The target is a PTS EIIB type-2 domain-containing protein from the Terrabacteria group.

Target sequence: MSKEIKILSVCGSGTVTSSMVANMLIDMFTDEGYSVKAVETMPSEMETICAREKFDLIAHASPISDNYGIPALSSIGLITGMGVDEFKEKALNIFHDAGK

Starting nanobody (VHH), numbered sequentially along the chain: QLQLVESGGGLVQPGGSLRLSCEASGFTYDISVTGWYRQAPGKQRELVAFIFTDGFIYYADSVKGRFTISRDNAKNTVYLQMNSLRPEDTAIYYCAKVVYDSERLYRGRYDYWGKGTPVTVSS

A model of the two together, with the target as the first chain:
Amino acid sequence: MSKEIKILSVCGSGTVTSSMVANMLIDMFTDEGYSVKAVETMPSEMETICAREKFDLIAHASPISDNYGIPALSSIGLITGMGVDEFKEKALNIFHDAGK
Amino acid sequence: QLQLVESGGGLVQPGGSLRLSCEASGFTYDISVTGWYRQAPGKQRELVAFIFTDGFIYYADSVKGRFTISRDNAKNTVYLQMNSLRPEDTAIYYCAKVVYDSERLYRGRYDYWGKGTPVTVSS
Repeated sequence: MSKEIKILSVCGSGTVTSSMVANMLIDMFTDEGYSVKAVETMPSEMETICAREKFDLIAHASPISDNYGIPALSSIGLITGMGVDEFKEKALNIFHDAGK
Repeated sequence: QLQLVESGGGLVQPGGSLRLSCEASGFTYDISVTGWYRQAPGKQRELVAFIFTDGFIYYADSVKGRFTISRDNAKNTVYLQMNSLRPEDTAIYYCAKVVYDSERLYRGRYDYWGKGTPVTVSS
């Protein structure tokens, strides 16, 4: 029985960067035993997507002005390789605090 | 041998400008991010700006609007144009390159660091 988590991955225009970050998020939390869905978006589309779907975490590599009531973490460290363990620990705490 | 060499650091007055260069040698095609980090005395190294293979650019909030990262692929060089320098910009600036494994893309990466170029902003 695996718990489901859904992550909104916010990056600039759709690129190799966006795809790579989303796949890193999927791998990271699949390794922790979750069933993971990662939805890629741009900052300008966040309001629309957040209005129609529920997310457990916003992971953003681009600046965002509003998290729409969803816990948010910067994912820049996944791109740079710095602070990856810290990102993972913070995200797991968010999931655990939400009962996942 | 894979190598990153920074240049362009020095002593400058507040409000001044410097242009840092990071020349990469021995690298061929790669999926990578190249960027600038800095470390002030007694502080942790922090990300300043980077540019990814697909042109995605990031700036730390503290430098946004004052610093510009750019790339010249013909010269294998990444630049950091630093304008409106402040005393708090004083640090050793490091060029770093993270290269992703072509077979494992996001599961394997290799970090390369330059030796650093010191920047002092003082009157």

All structures and changes in binding here come from computation, not from measurement.

## Step 1: D54->E/F56->W

Both replacements lie in the binder's CDR2. D54 hydrogen-bonds to the side chain and backbone of target T17, while F56 rests against target C11, T17 and A61. The pair is predicted to impair binding, so the starting design remains the baseline. The variant cannot be placed reliably on the target. Both side chains grow, which may crowd the surface around target T17.

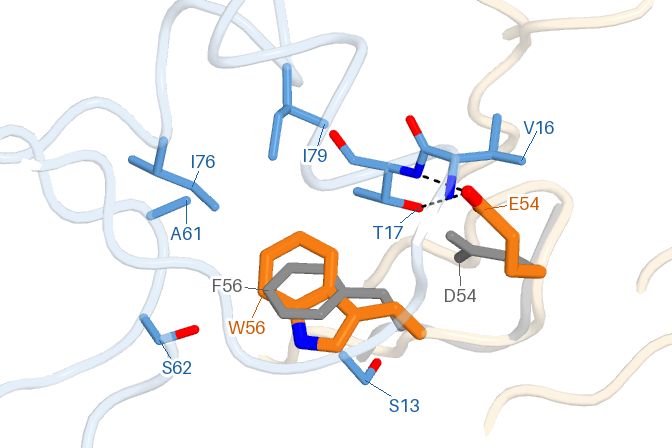
Binder D54->E/F56->W near target V16, T17, A61 and I79, with old side chains gray, new ones orange and target residues blue. Here and below, any dashes link polar atoms that lie close in one sampled model; some don't hold up in repeat predictions, and the text doesn't count them.

## Step 2: T53->D/R109->Q

Binder T53 in CDR2 has no lasting contact, and R109 in CDR3 lies against target G81. Predicted binding is essentially unchanged, and neither replacement is kept. D53 also finds no partner, Q109 hydrogen-bonds to the backbone of target L78, and binder V98 now meets target T80. One modest contact seems to be traded for others.

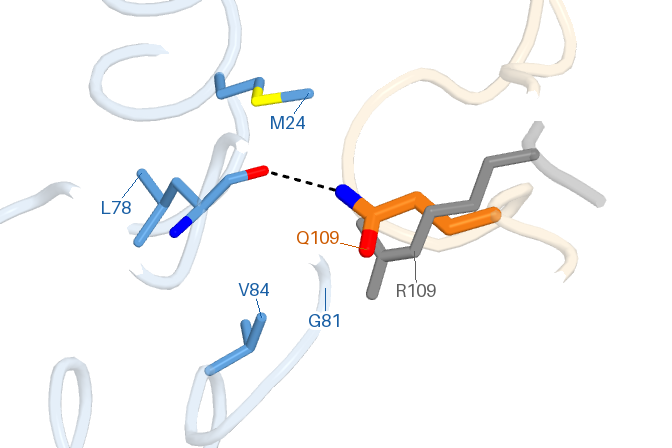
Binder R109->Q beside target M24, L78, G81 and V84.

## Step 3: F52->R/D54->Y

In CDR2, binder F52 covers target V16, T17 and M20, next to the hydrogen bonds from D54 to target T17. The modelled interface deteriorates sharply, and the baseline stands. No dependable pose emerges. Putting a charge on a largely nonpolar patch and replacing a small hydrogen-bond acceptor with a ring could each be costly.

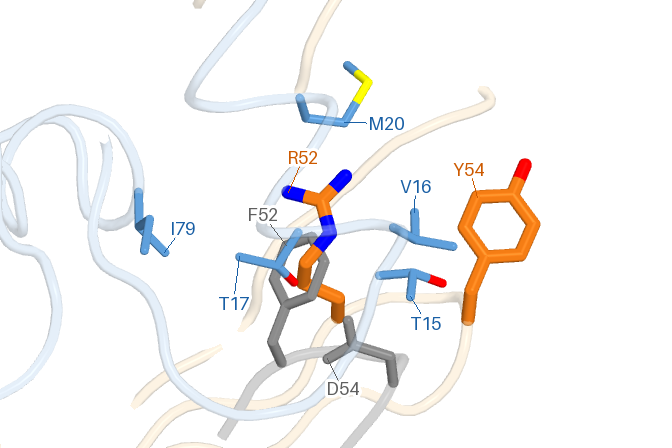
Binder F52->R/D54->Y with target T15, V16, T17, M20 and I79.

## Step 4: D54->Q/Y58->W

Binder D54, the partner of target T17, becomes a longer, neutral amide. Y58, which touches target I76 from the same loop, gets a larger ring. This is expected to reduce affinity greatly and is not carried forward. The binding mode is uncertain, so lost hydrogen bonds and crowding at target I76 are only possible explanations.

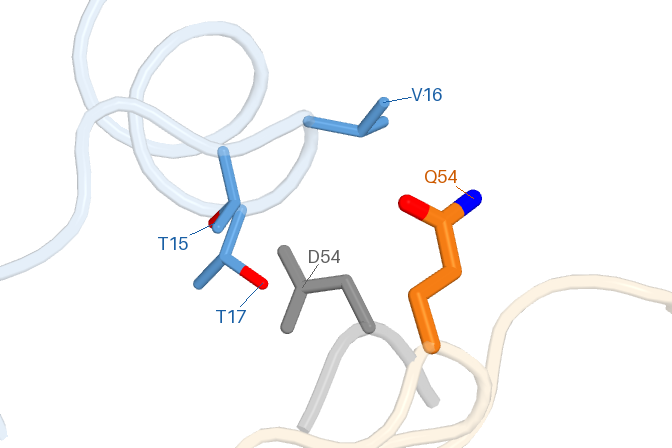
Binder D54->Q next to target T15, V16 and T17.

## Step 5: D54->T/Y106->Q

Binder D54 bonds to target T17, and Y106 in CDR3 lies along target helix residues N23, M24 and D27. Replacing both is predicted to impair binding severely, leaving the baseline as it is. The new contacts cannot be assigned with confidence. Threonine is short but lacks the carboxylate, and glutamine lacks the broad ring; either loss may matter.

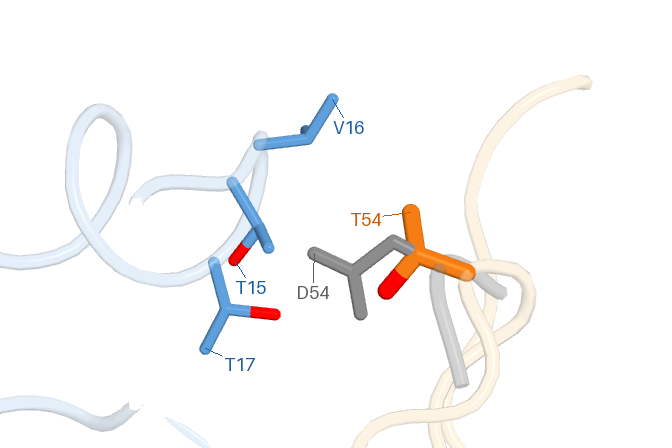
Binder D54->T, overlaid on the earlier design's pose, with target T15, V16 and T17.

## Step 6: D54->K/F56->Q

The charge of binder D54 is reversed beside target T17, and F56, which contacts target C11, T17 and A61, turns polar. Expected affinity falls steeply, and the pair is dropped. The model settles on no reliable arrangement. Lysine cannot accept hydrogen bonds as aspartate does, and glutamine is probably a poor match for the surface under the phenyl ring.

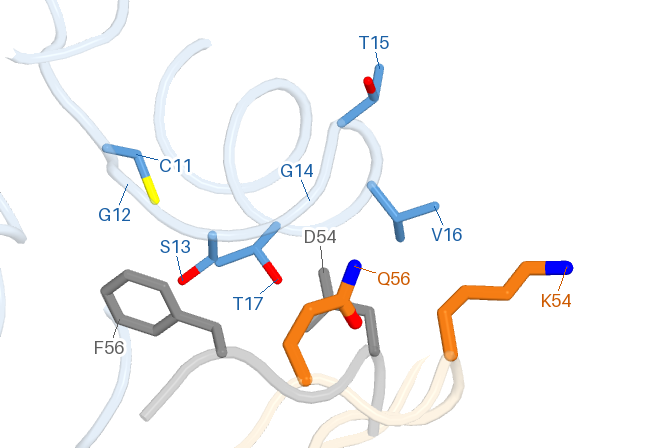
Binder D54->K/F56->Q along the target stretch from C11 to T17.

## Step 7: L105->V/D111->H

Neither L105 nor D111, both in the binder's CDR3, touches the target consistently. The replacements are predicted to improve binding, and this variant becomes the baseline. V105 sits against target M20, N23 and M24, while H111 takes over the contact with target G81 from binder R109. Binder F56 also reaches target I79. A compact hydrophobic group plausibly suits the methionine-rich helix, although either replacement could supply the gain.

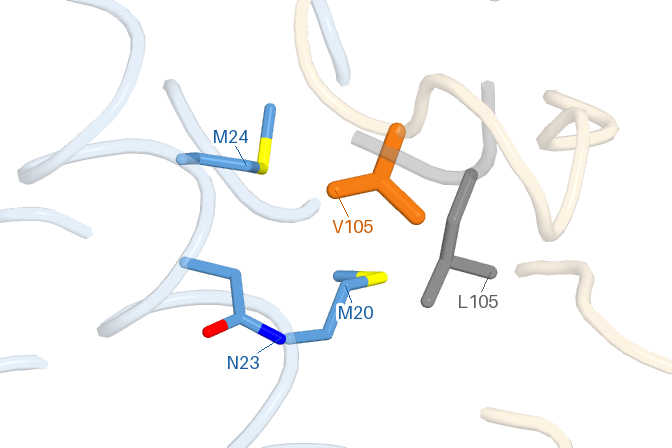
Binder L105->V, with the two binders overlaid, beside target M20, N23 and M24.

## Step 8: F56->M/V105->S

Binder F56 now contacts target C11, S13, T17, A61 and I79, and V105 contacts target M20, N23 and M24. With methionine and serine in their places, the modelled interface deteriorates, and the baseline holds. M56 retains only target C11, T17 and I79, and S105 merely grazes target M24 and D27. Binder D54 loses a hydrogen bond to the backbone of target V16. Binder Y106 gains target D31 and V84, but binder R107 approaches the like charge of target K88. Thinner nonpolar packing is a likely cause.

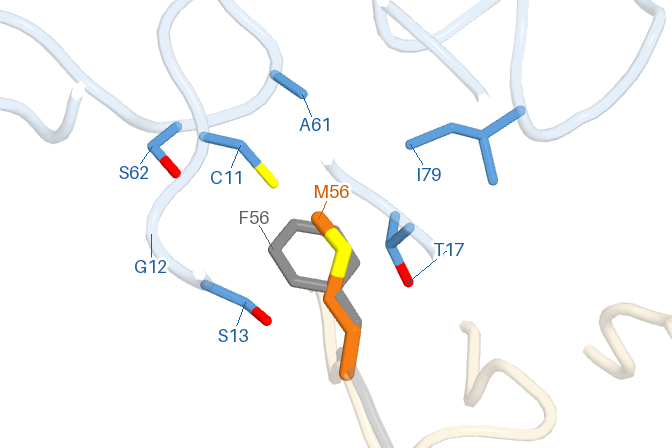
Binder F56->M among target C11, S13, T17, A61 and I79.

## Step 9: Y100->G/Y106->F

In CDR3, binder Y100 lies against target M20 and M24 and hydrogen-bonds to the backbone of target L78 and I79. Binder Y106 covers target M24, D27 and M28. The change is expected to reduce affinity markedly and is discarded. No trustworthy pose results. Removing the whole side chain at position 100 looks more disruptive than removing a hydroxyl at 106, but the two are not separated here.

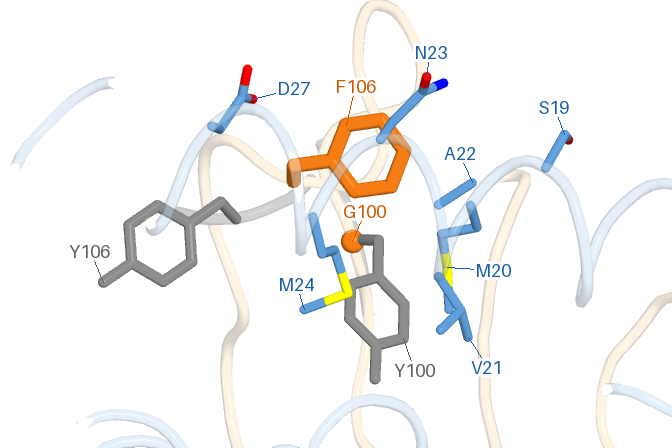
Binder Y100->G/Y106->F, overlaid on the earlier design's pose, near target M20, N23, M24 and D27.

## Step 10: Y100->F/V105->L

Binder Y100, bonded to the backbone of target L78 and I79, loses its hydroxyl. V105, on target M20, N23 and M24, returns to leucine. Together they are predicted to impair binding, so neither is kept. F100 touches target M20, M24 and I79 without the hydrogen bonds, and L105 misses target N23. Binder R109 picks up target G81 and a bond to the L78 backbone, apparently too little to compensate.

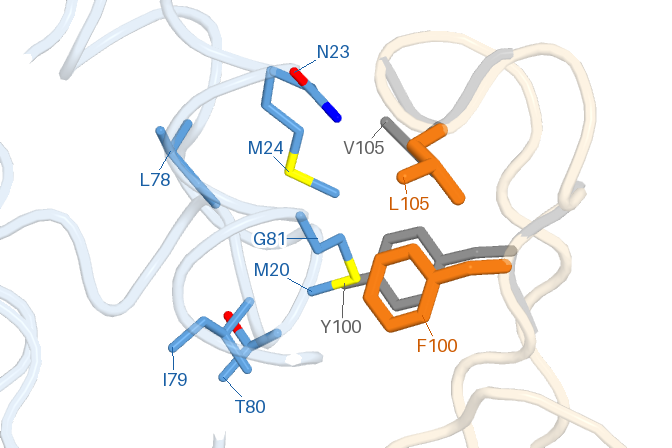
Binder Y100->F/V105->L with target M20, N23, M24, L78 and I79.

## Step 11: I31->Y/D54->L

Binder I31 in CDR1 only brushes target M20. D54 nestles against target G14, V16 and T17, hydrogen-bonding to the latter two. The modelled interface deteriorates badly, and the baseline is unchanged. The variant has no well-defined placement. Leucine resembles aspartate in shape but cannot make its side-chain hydrogen bonds, which may explain the loss; the added tyrosine could also contribute.

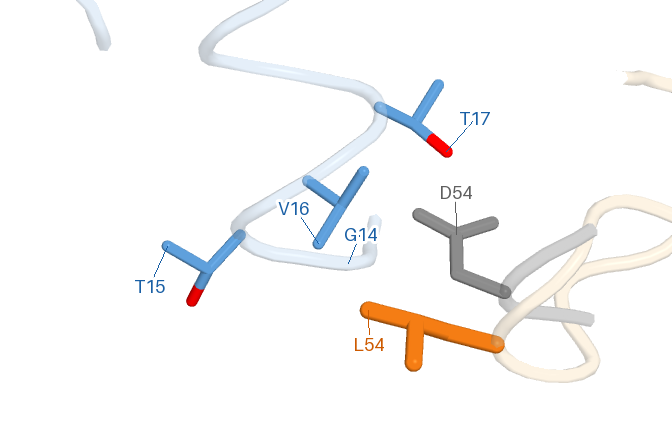
Binder D54->L beside target G14, T15, V16 and T17.

## Step 12: Y100->A/V105->L

Binder Y100 spans from target M20 and M24 to L78 and I79, with V105 nearby on the same methionines. These replacements are predicted to impair binding heavily and are set aside. The contacts cannot be read reliably. However, this variant differs from the milder step 10 only in having alanine for phenylalanine at position 100, which suggests that the ring itself provides important packing.

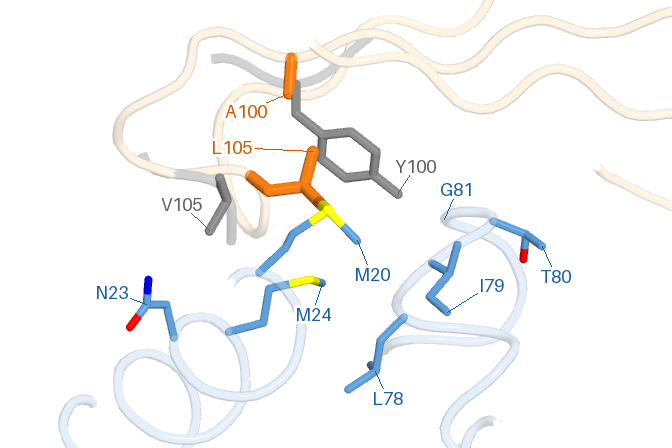
Binder Y100->A/V105->L near target M20, N23, M24, L78 and I79.

## Step 13: F52->L/R109->N

Binder F52 touches target V16, T17 and M20, and R109 now leans on target M24. The pair is expected to reduce affinity, so the baseline stays. L52 contacts target T17 and I79, and N109 hardly reaches target G81. Binder H111 gains a bond to the backbone of target T80, but binder L47 and F56 lose target T80 and S13, respectively. These shifts do not reveal which replacement is responsible.

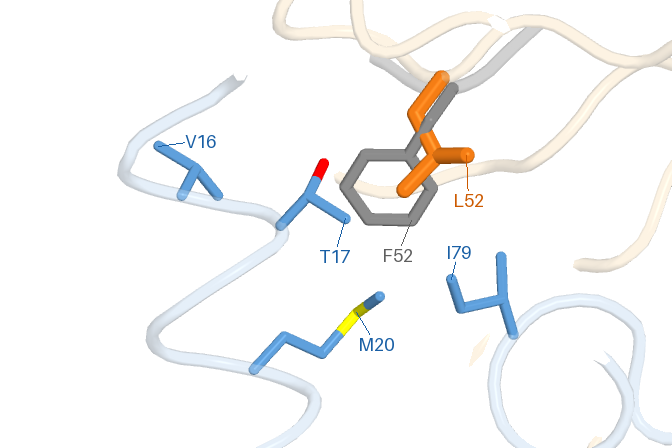
Binder F52->L with target V16, T17, M20 and I79.

## Step 14: F52->Y/R107->I

Binder F52 gains a hydroxyl over target V16, T17 and M20. R107 in CDR3, which forms a salt bridge with target D31, becomes nonpolar. A large deterioration of the modelled interface follows, and the variant is dropped. Its pose is unresolved. Isoleucine cannot keep the charge pair, and the hydroxyl may lack room or a partner.

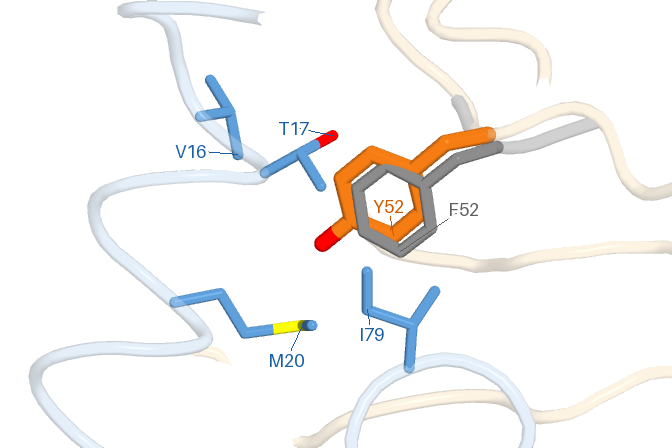
Binder F52->Y beside target V16, T17, M20 and I79.

## Step 15: F52->V/E103->G

Binder F52, on target V16, T17 and M20, shrinks to valine, and E103 in CDR3, which has no stable contact, becomes glycine. This is expected to enhance affinity greatly and gives the new baseline. V52 only skims target T17 and I79, and G103 has no lasting partner. Binder I31 gains target V16, while binder L47 and F56 lose the same contacts as in step 13. The contacts do not explain so large a gain. Valine may let neighbouring residues settle, or glycine may ease the CDR3 turn, but neither is tested alone.

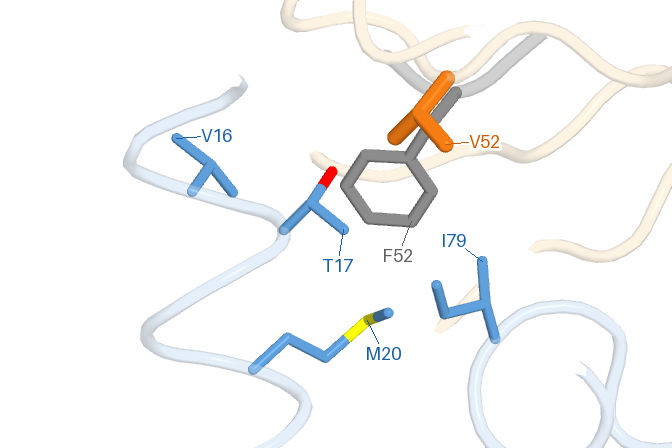
Binder F52->V near target V16, T17, M20 and I79.

## Step 16: D54->R/R104->Q

Binder D54 sits against target G14 and V16, bonding to the V16 and T17 backbone and the T17 side chain. Binder R104 in CDR3 has no regular partner. The replacements are predicted to impair binding drastically and are not retained. Neither new residue holds a target contact. A long, positive side chain probably cannot substitute for aspartate at the start of this helix.

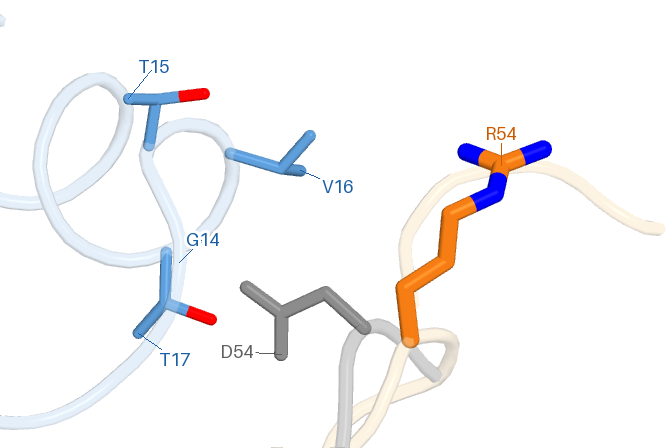
Binder D54->R next to target G14, T15, V16 and T17.

## Step 17: V98->Y/R104->S

In CDR3, binder V98 touches target T80, while R104 makes no persistent contact. The modelled interface deteriorates, and the baseline stands. Yet Y98 spreads across target I79, T80 and G81, binder F56 regains target S13, and binder H111 bonds to the backbone of target T80. S104 stays unengaged. The added contacts leave this result unexplained.

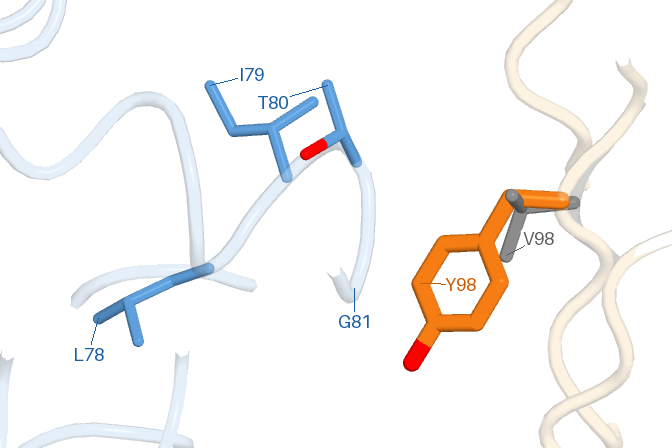
Binder V98->Y with target L78, I79, T80 and G81.

## Final design

The best design is that of step 15, carrying F52->V/E103->G/L105->V/D111->H. It is predicted to bind far better than the start, with moderate confidence in the modelled interface.

Final sequence: QLQLVESGGGLVQPGGSLRLSCEASGFTYDISVTGWYRQAPGKQRELVAFIVTDGFIYYADSVKGRFTISRDNAKNTVYLQMNSLRPEDTAIYYCAKVVYDSGRVYRGRYHYWGKGTPVTVSS

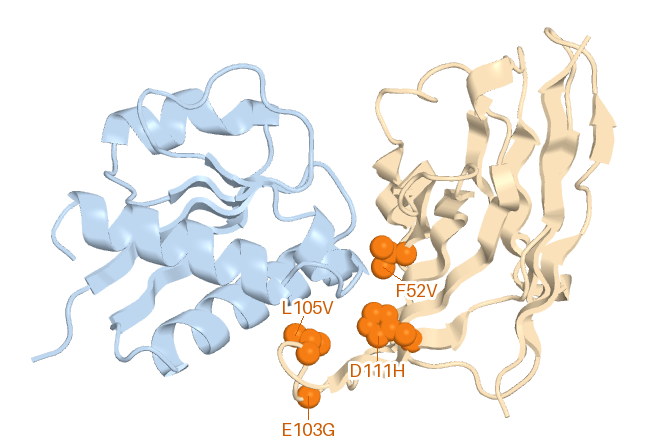
The whole final complex, with the target pale blue, the binder pale orange and side chains that differ from the start as orange spheres.

## What this target wants from a binder

The predictions favor aspartate at binder position 54, where a short carboxylate can hydrogen-bond to target V16 and T17 near the start of a helix. Every variant lacking it fares worse, even with glutamate, although each also carries another replacement. Around it, aromatic binder residues F50, F56 and Y58 cover target C11, A61, I76, I79 and T80.

In CDR3, the models favor tyrosine at 100, with its ring on target M20 and hydrogen bonds to the backbone of target L78 and I79. Compact, nonpolar V105 and aromatic Y106 line the target's methionine-rich helix, and positive R107 pairs with target D31. Binder V98, H111 and framework W113 meet the target stretch from T80 to M82. Valine at 52 with glycine at 103, like valine at 105 with histidine at 111, is supported only as a pair.

The predictions argue against replacing binder D54, removing the ring at 100, or putting polar side chains such as glutamine at 56 or 106 and serine at 105. Extra bulk is no dependable remedy: the variant with tyrosine at 98 touches more of the target yet is predicted to bind less well.